# Mutational analysis of a minibinder against a cyclic nucleotide-binding domain protein

The target is a cyclic nucleotide-binding domain-containing protein from Gammaproteobacteria.

Target sequence: MDFLKHFVDWPNVASFEAQDIIFCEREPAEHLYVILSGEVELTFHGESLAIEQKGGIIGEMAVIDSASRNVLATALTPVTAAKLNTEQFRSMIDENTSFAMHAMATLANRLRAADNFIRRKLQDSAG

Starting binder sequence: MKSILKIFAEALFDRATKLFKKIKSIISSSGGGGDDDDHMEYYYYELKDIFEKLEIMRKELKKK

Predicted structure:
């Protein structure tokens, strides 16, 4: 997690206590979080989807118009996280190859999960 | 390094686009309702978010 060194003096770091809500479903979204310490649980309609840890990238950005949170994010432990707006995300991708590699791997894994779900649905529908 | 990432970003963007079209088609034909609609709704918005982030990455990695 070499890229995390770039967040040591990050200007916008949020802190949460265990059980704090970081963001709610349908809440307006303008920035993403990079988890610096602790564990965050992501739930959708009451179902736990993932627990994100140090280095995890969570949250939606406003890219074109506006974005809303798709999931509830809850701190399971004390959490610190860097907040990045869209421009800060762009700058990190451009300036930090290690961060770009990490972000790419994260998105590839999430895309694989979506692909697996869609493939299963198409098989069930064809049956 | 960045040239490899450009290739991966383009490939992932293309895959995300195809999957987004597929999930839209499934949602349109199913009519809604049931357990799988929550997961379908989740993955629809997840793919949208993935697509938007990949578009940013694709554009940034193409800059020189």
């Amino acid at each position: 997690m070499d890229f995390l060194k770039h967040f040591v003096d990050w200007p916008n770091v949020a802190s949460f206590e265990a059980q704090d809500i970081i963001f709610c479903e349908r809440e307006p979204a303008e920035h993403l979080y990079v988890i610096l310490s602790g564990e965050v649980e992501l739930t959708f309609h009451g179902e736990s989807l993932a627990i994100e840890q140090k280095g995890g990238i969570i949250g939606e950005m406003a890219v074109i118009d506006s974005a809303s949170r798709n999931v509830l994010a809850t701190a399971l432990t004390p959490v610190t996280a860097a907040k990045l707006n869209t421009e800060q995300f762009r700058s990190m991708i451009d300036e930090n190859t290690s961060f770009a590699m990490h972000a790419m791997a994260t998105l590839a894994n999430r895309l694989r999960a979506a692909d697996n779900f869609i493939r299963r649905k198409l098989q069930d529908s064809a049956g | 390094m960045k040239s490899i990432l450009k290739i991966f970003a383009e490939a992932l963007f293309d895959r995300a686009t195809k999957l987004f079209k597929k999930i839209k088609s499934i949602i349109s034909s199913s009519g809604g309702g049931g357990d799988d609609d929550d997961h379908m709704e989740y993955y629809y918005y997840e793919l949208k978010d993935i697509f938007e982030k990949l578009e940013i990455m694709r554009k940034e990695l193409k800059k020189k």

All structures and binding effects described here are computed, not measured.

## 1. p.Tyr43His/p.Glu60Phe/p.Leu61Met

These mutations lie in the binder's second helix. Tyr43 rests on target Ala114 and Phe117, Glu60 forms a salt bridge with target Arg90, and both Glu60 and Leu61 touch target Ile93. The result is a large predicted loss against the starting design, which remains the current lead. His43 keeps its partners, but Phe60 lies against target Arg90 and Asp94, and Met61 shifts to target Met104. Leaving Ile93 and placing a nonpolar ring beside charges may both be costly.

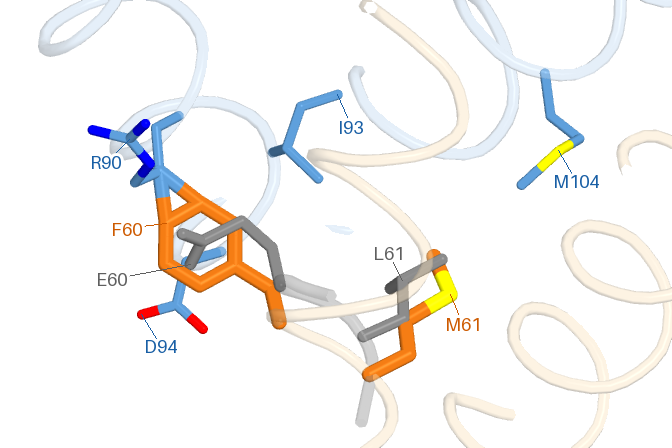
Binder p.Glu60Phe/p.Leu61Met near target Arg90, Ile93, Asp94 and Met104, with old side chains gray, new ones orange and target residues blue. In every panel, a dashed line is a polar contact in that particular model; only those that persist from model to model count as bonds in the text.

## 2. p.Lys2Arg/p.Met57Ile

Lys2, in helix 1, hydrogen-bonds to the backbone of target Asp94. Met57, in helix 2, contacts target Phe89, Ile93, Ala100, Ala103 and Met104. The variant is predicted to be beneficial and becomes the current lead. Arg2 keeps the hydrogen bond and adds a salt bridge to Asp94, while Ile57 retains the three larger hydrophobic partners. Binder Glu46 and Asp49 also pair with target Arg110. Better charge pairing may explain the gain, although neither mutation is isolated.

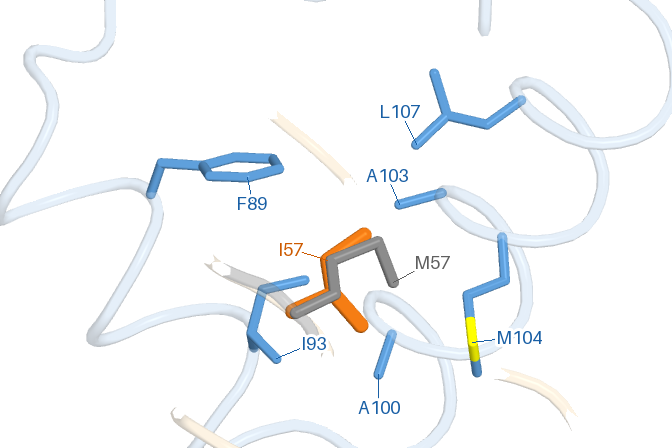
Binder p.Met57Ile among target Phe89, Ile93, Ala100, Ala103 and Met104.

## 3. p.Arg2Lys/p.Leu12Val

In helix 1, Arg2 holds target Asp94 and Leu12 sits on target Met104 and Ala108. The predicted effect is strongly negative. Lys2 only grazes the target, and although Val12 keeps both partners, binder Leu5 loses target Thr97 and Met104. The start of the helix appears less securely attached.

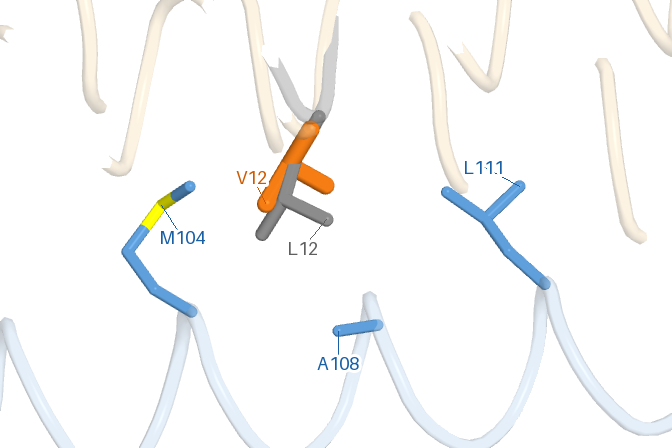
Binder p.Leu12Val beside target Met104, Ala108 and Leu111.

## 4. p.Ala16Leu/p.Leu47Gln

Ala16 in helix 1 faces target Leu111, and Leu47 in helix 2 covers target Ala114. This pair is predicted to destabilize the complex greatly. Leu16 still meets Leu111, but binder Arg15 and Leu19 lose it, and Gln47 makes little contact. The larger leucine may crowd its neighbors, while a polar amide probably suits this nonpolar surface poorly.

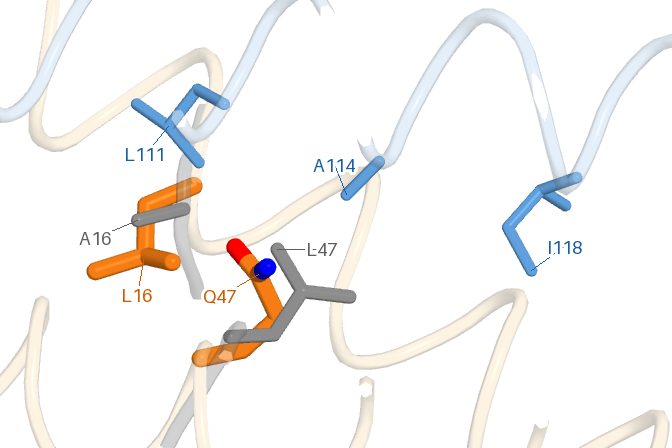
Binder p.Ala16Leu/p.Leu47Gln near target Leu111, Ala114 and Ile118.

## 5. p.Phe8Met/p.Glu41His

Phe8 in helix 1 leans on target Met104, and Glu41 in helix 2 on target Phe44. The variant is predicted to be neutral, and the current lead stays. Met8 preserves its contact, whereas His41 has no lasting partner. Position 8 apparently accepts a nonaromatic hydrophobic side chain, and position 41 seems to contribute little.

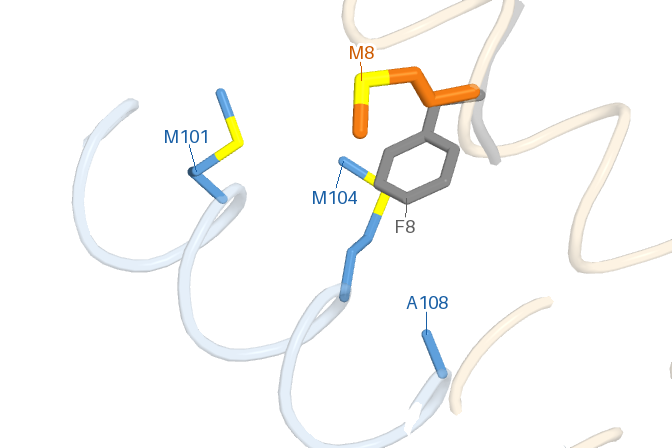
Binder p.Phe8Met beside target Met101, Met104 and Ala108.

## 6. p.His39Val/p.Ile57Thr

In helix 2, His39 hydrogen-bonds to target Glu47 and touches target Phe117, while Ile57 lies against target Phe89, Ile93 and Met104. A large predicted loss follows. The variant cannot be placed reliably on the target, so its contacts are unknown. Valine cannot supply the side-chain hydrogen bond, and threonine brings a hydroxyl into a hydrophobic patch; either could be responsible.

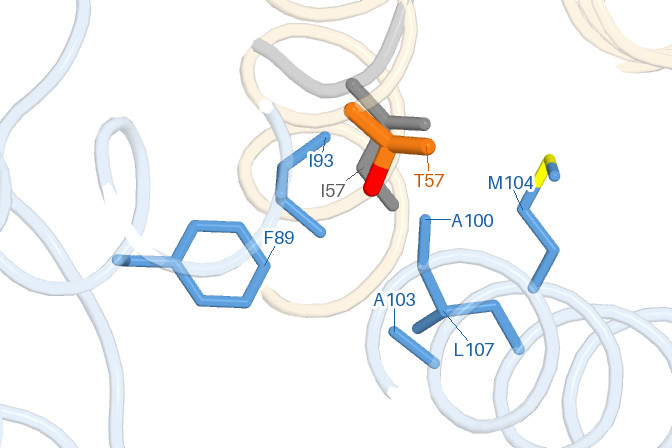
Binder p.Ile57Thr, overlaid on the earlier design's pose, near target Phe89, Ile93 and Met104.

## 7. p.Tyr45Met/p.Lys53Gln

Tyr45 in helix 2 contacts target Phe44 and Asn70. Further along, Lys53 hydrogen-bonds to the backbone of target Gly59 and touches target Met61 and Leu107, near the like-charged target Arg110. The predicted effect is negligible, and neither mutation is kept. Met45 retains both partners, Gln53 retains only Leu107, and binder Glu60 loses its salt bridge. Relief of repulsion and a new hydrogen bond from binder Asp49 to the target Met61 backbone may compensate.

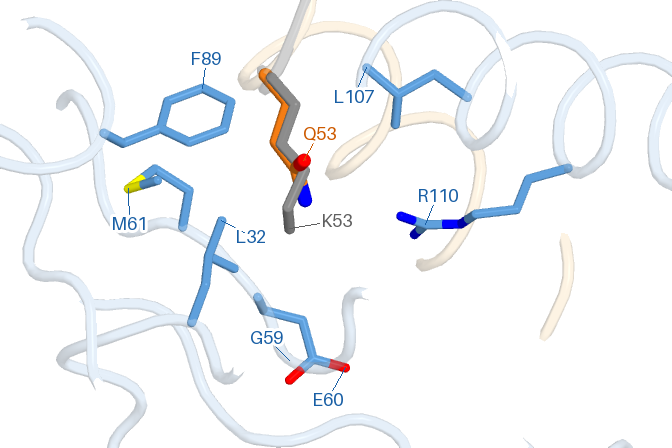
Binder p.Lys53Gln near target Gly59, Met61, Leu107 and Arg110.

## 8. p.His39Lys/p.Ile50Val

His39 engages target Glu47 and Phe117, and Ile50, midway along the same helix, contacts target Leu107, Arg110 and Leu111. By the score, the variant is level with the current lead, which is retained. Lys39 forms a salt bridge to Glu47, and Val50 keeps all three partners. The new charge pair may be offset by the loss of another, between binder Asp49 and target Arg110.

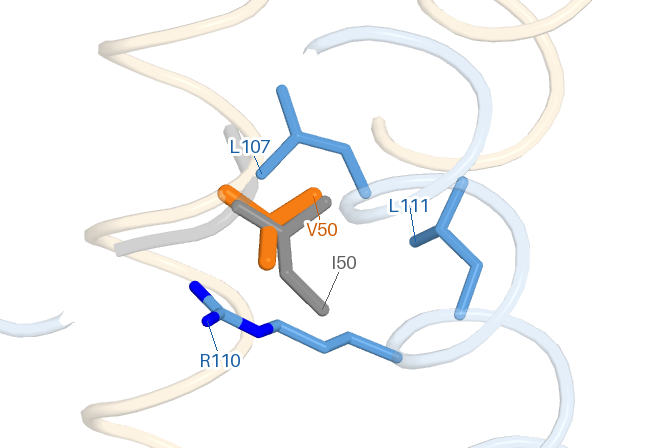
Binder p.Ile50Val against target Leu107, Arg110 and Leu111.

## 9. p.Met1Glu/p.Ala9Leu/p.Tyr42Phe

The terminal Met1 touches target Thr97, Ala9 in helix 1 hardly reaches target Met104, and Tyr42 in helix 2 lies on target Phe44, Leu49 and Val71. The combination is predicted to be deleterious. Glu1 largely leaves Thr97, Leu9 gains Met104, and Phe42 keeps its partners. Binder Leu47 and Leu61 lose target Ala114 and Ile93, respectively, suggesting that added bulk at position 9 may disturb the fit elsewhere.

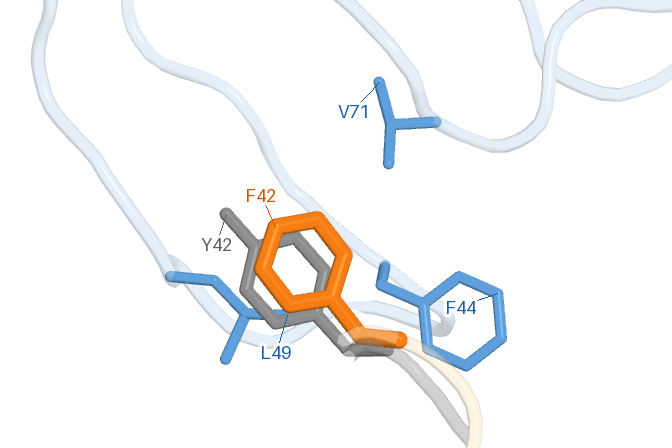
Binder p.Tyr42Phe against target Phe44, Leu49 and Val71.

## 10. p.Phe8Gln/p.Leu12Val/p.Lys53Gln

Phe8 and Leu12 in helix 1 share target Met104, with Leu12 also reaching target Ala108. Lys53 in helix 2 engages target Gly59, Met61 and Leu107. This variant is inferior by the score. Gln8 scarcely contacts Met104, Val12 loses Ala108, and Gln53 touches target Leu32 and Leu107. Since Gln53 appears in neutral variant 7, thinner hydrophobic coverage by helix 1 is the likelier cause.

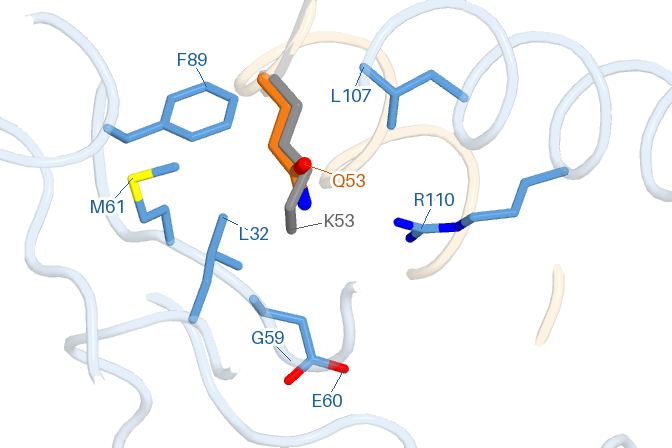
Binder p.Lys53Gln near target Leu32, Gly59, Met61 and Leu107.

## 11. p.Ala9Phe/p.Ile26Met/p.Ile50Met

In helix 1, Ala9 skims target Met104 and Ile26 meets target Leu122. Ile50 in helix 2 contacts target Leu107, Arg110 and Leu111. These mutations are predicted to destabilize the complex substantially. Phe9 reaches Met104, Met26 adds target Ile118 and Lys121, and Met50 keeps its partners. However, binder Arg2 loses its backbone hydrogen bond and binder Leu47 again leaves target Ala114. As in variant 9, a larger residue at position 9 may displace other contacts.

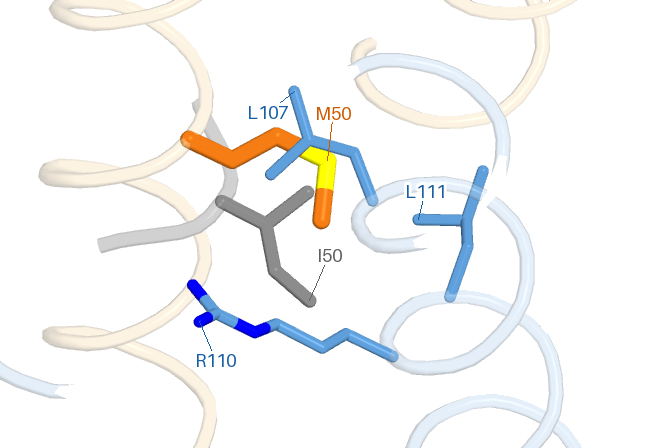
Binder p.Ile50Met against target Leu107, Arg110 and Leu111.

## 12. p.Met1Ser/p.Ile26Leu/p.His39Arg

Met1 at the terminus touches target Thr97, Ile26 in helix 1 touches target Leu122, and His39 in helix 2 engages target Glu47 and Phe117. The outcome is a predicted gain, and all three mutations pass into the current lead. Ser1 has no persistent contact, Leu26 spans target Ile118 and Leu122, and Arg39 forms a salt bridge to Glu47 while keeping Phe117. A backbone hydrogen bond also appears between binder Tyr45 and target Asn70. Lys39 makes the same bridge in neutral variant 8, so charge alone may not explain the gain.

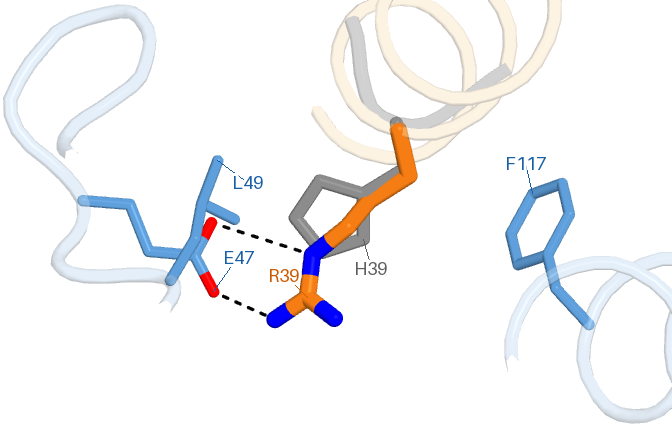
Binder p.His39Arg beside target Glu47, Leu49 and Phe117.

## 13. p.Phe8Tyr/p.Asp38Ala/p.Met40Tyr

Phe8 in helix 1 now covers target Met101 and Met104. In helix 2, Asp38 hydrogen-bonds to target His45, and Met40 lies on target Phe117 and Lys121. The predicted effect is negative. Both tyrosines preserve the contacts at their positions, but Ala38 cannot make the hydrogen bond, and the bond between binder Tyr45 and target Asn70 also disappears. These polar losses plausibly account for the decline.

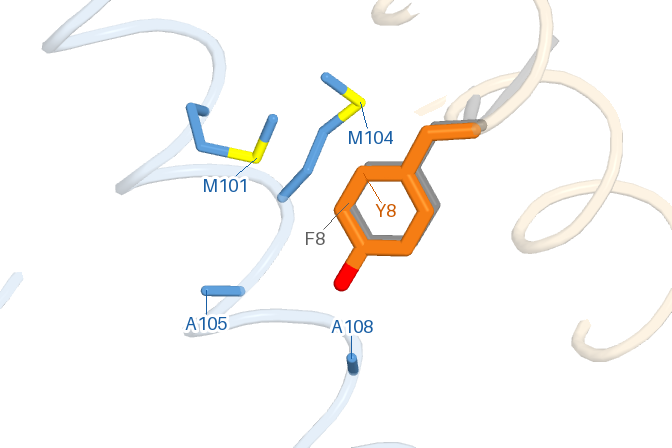
Binder p.Phe8Tyr near target Met101, Met104, Ala105 and Ala108.

## 14. p.Met40Gln/p.Asp49Asn

In helix 2, Met40 contacts target Phe117 and Lys121, and Asp49 touches target Glu60. The variant is far inferior by the score. Gln40 keeps only Phe117, and Asn49 makes marginal contact with Glu60. Binder Glu52 and Ile56 both lose target Val63, and the hydrogen bond to target Asn70 is absent. Removing a negative charge near target Arg110 may loosen this stretch, though Gln40 could also contribute.

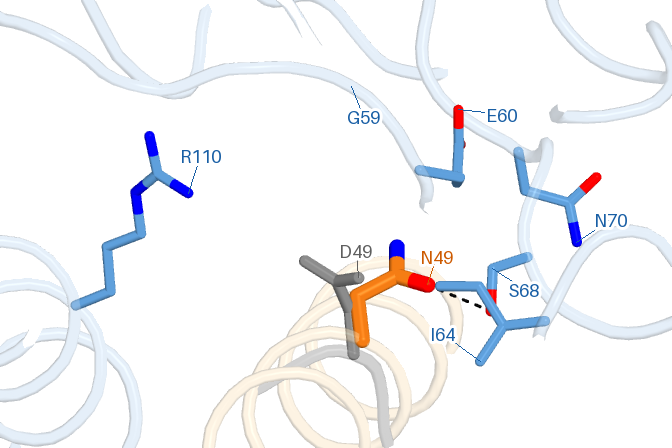
Binder p.Asp49Asn near target Gly59, Glu60, Asn70 and Arg110.

## 15. p.Asp49Asn/p.Glu60Tyr

Binder Asp49 touches target Glu60, while binder Glu60, late in helix 2, pairs with target Arg90 and contacts target Ile93. The prediction is of a strongly deleterious effect. Asn49 keeps its contact, but Tyr60 gives up the salt bridge and Ile93, lying against target Arg90 and Asp94 as Phe60 does in variant 1. Neutral variant 7 also lacks that bridge, so the aromatic ring or Asn49 is the more likely problem.

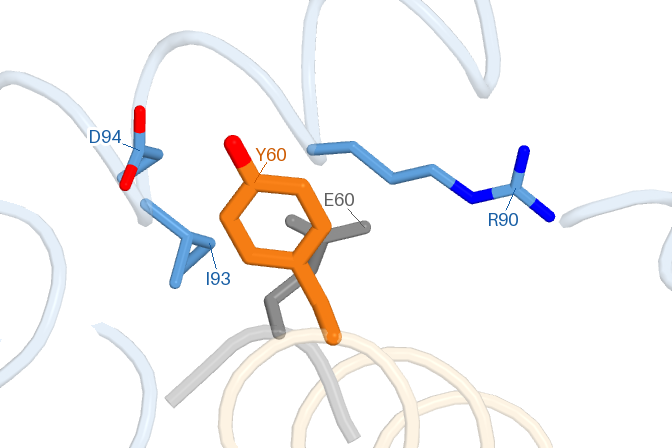
Binder p.Glu60Tyr beside target Arg90, Ile93 and Asp94.

## 16. p.Arg2Lys/p.Leu26Phe/p.Asp36Glu

In helix 1, Arg2 holds target Asp94 and Leu26 spans target Ile118 and Leu122. Asp36, early in helix 2, forms a salt bridge with target Lys121. This set gives a predicted loss. Lys2 and Glu36 merely brush the target, and Phe26 exchanges Ile118 for Lys121. Both substitutions that conserve charge lose their salt bridges, suggesting that side-chain length and geometry matter too.

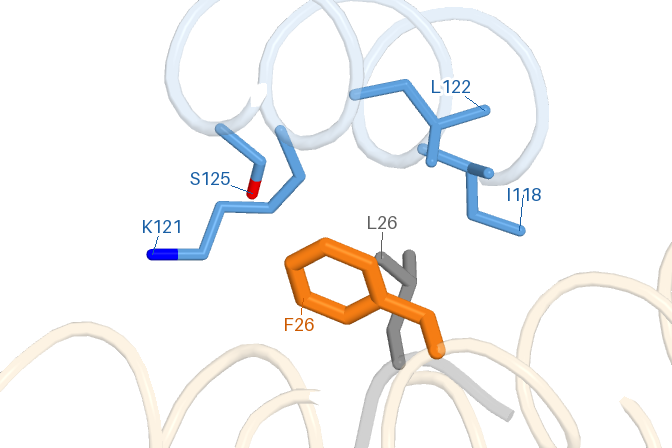
Binder p.Leu26Phe near target Ile118, Lys121 and Leu122.

## 17. p.Leu5Met/p.Leu12Arg/p.Arg15Lys

Along helix 1, Leu5 contacts target Thr97, Met101 and Met104, Leu12 covers target Met104 and Ala108, and Arg15 only just reaches target Asp115. The variant is predicted to destabilize the complex severely. Met5 trades Thr97 for target Ala100, and Lys15 gains a salt bridge to Asp115. However, Arg12 moves from Met104 to target Leu111, and binder Phe8 loses both target methionines. A charge on this hydrophobic face probably costs more than the new bridge returns.

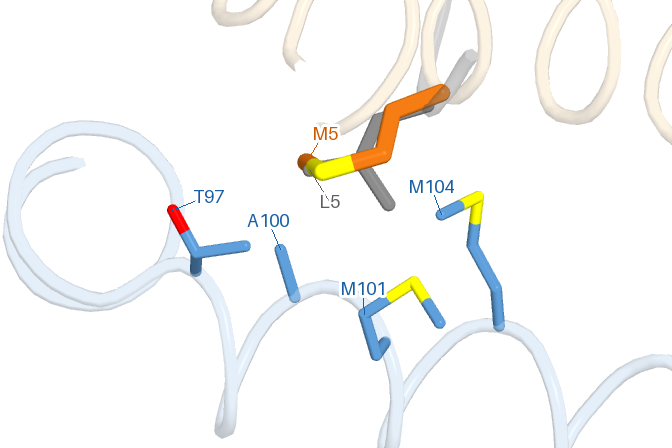
Binder p.Leu5Met among target Thr97, Ala100, Met101 and Met104.

## 18. p.Leu12Trp/p.Leu19Phe/p.Tyr45Arg

In helix 1, Leu12 rests on target Met104 and Ala108, and Leu19 on target Asp115 and Ile118. Tyr45 in helix 2 makes its backbone hydrogen bond with target Asn70. The predicted effect is large and negative, and no dependable arrangement of the complex emerges. Two bulky rings may overfill the space between binder and target helices, but a contribution from Arg45 cannot be excluded.

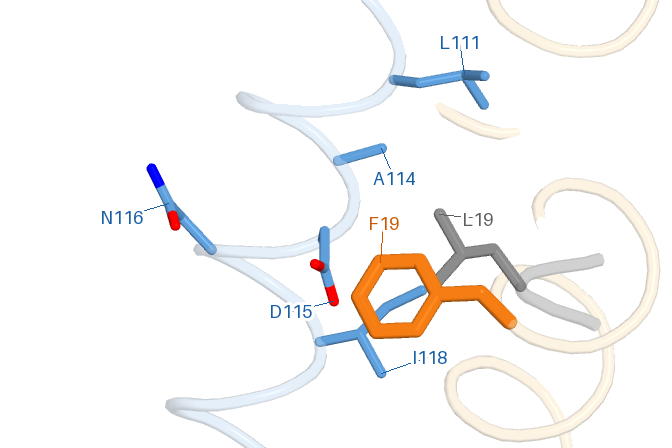
Binder p.Leu19Phe, overlaid on the earlier design's pose, near target Leu111, Ala114, Asp115 and Ile118.

## The resulting design and what the predictions favor

Variant 12 is the best design overall, carrying p.Met1Ser/p.Lys2Arg/p.Ile26Leu/p.His39Arg/p.Met57Ile. It is superior to the starting design by the score, and its interface is modelled with confidence.

Final binder sequence: SRSILKIFAEALFDRATKLFKKIKSLISSSGGGGDDDDRMEYYYYELKDIFEKLEIIRKELKKK

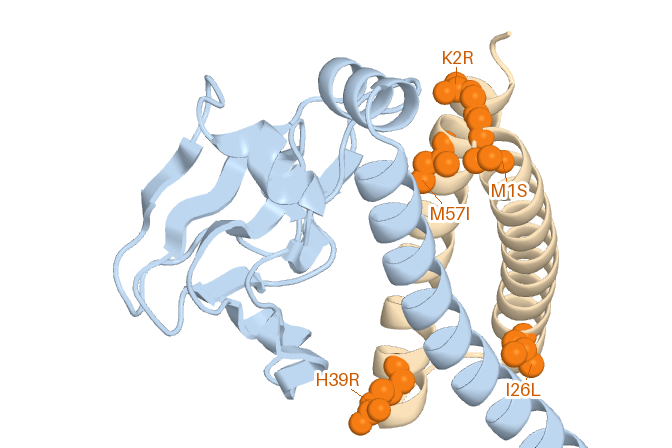
The final complex, with the target pale blue, the binder pale orange and side chains that differ from the start as orange spheres.

The predictions favor hydrophobic side chains of moderate size along the target surface running from Met101 to Leu122. The binder supplies Leu5, Phe8, Leu12, Leu19, Leu26, Leu47 and Ile50, with small alanines at positions 9 and 16. Binder Ile57 and Leu61 cover the patch around target Ile93 and Met104, while binder Tyr42 and Tyr43 lie on target Phe44 and Phe117, respectively.

Around these contacts, the favored polar pairs are binder Arg2 with target Asp94, binder Asp36 with target Lys121, binder Asp38 with target His45, and binder Arg39 with target Glu47. Acidic residues at binder positions 49 and 60 also appear worth keeping. Met8, His41, Met45, Val50 and Gln53 seem tolerated in the binder.

Because every variant combines mutations, the cautions remain inferences. The predictions argue against enlarging binder positions 9 and 16, replacing Leu12, placing polar residues at 8, 47 or 57, and putting an aromatic ring at 60. They favor new contacts that leave the existing ones intact.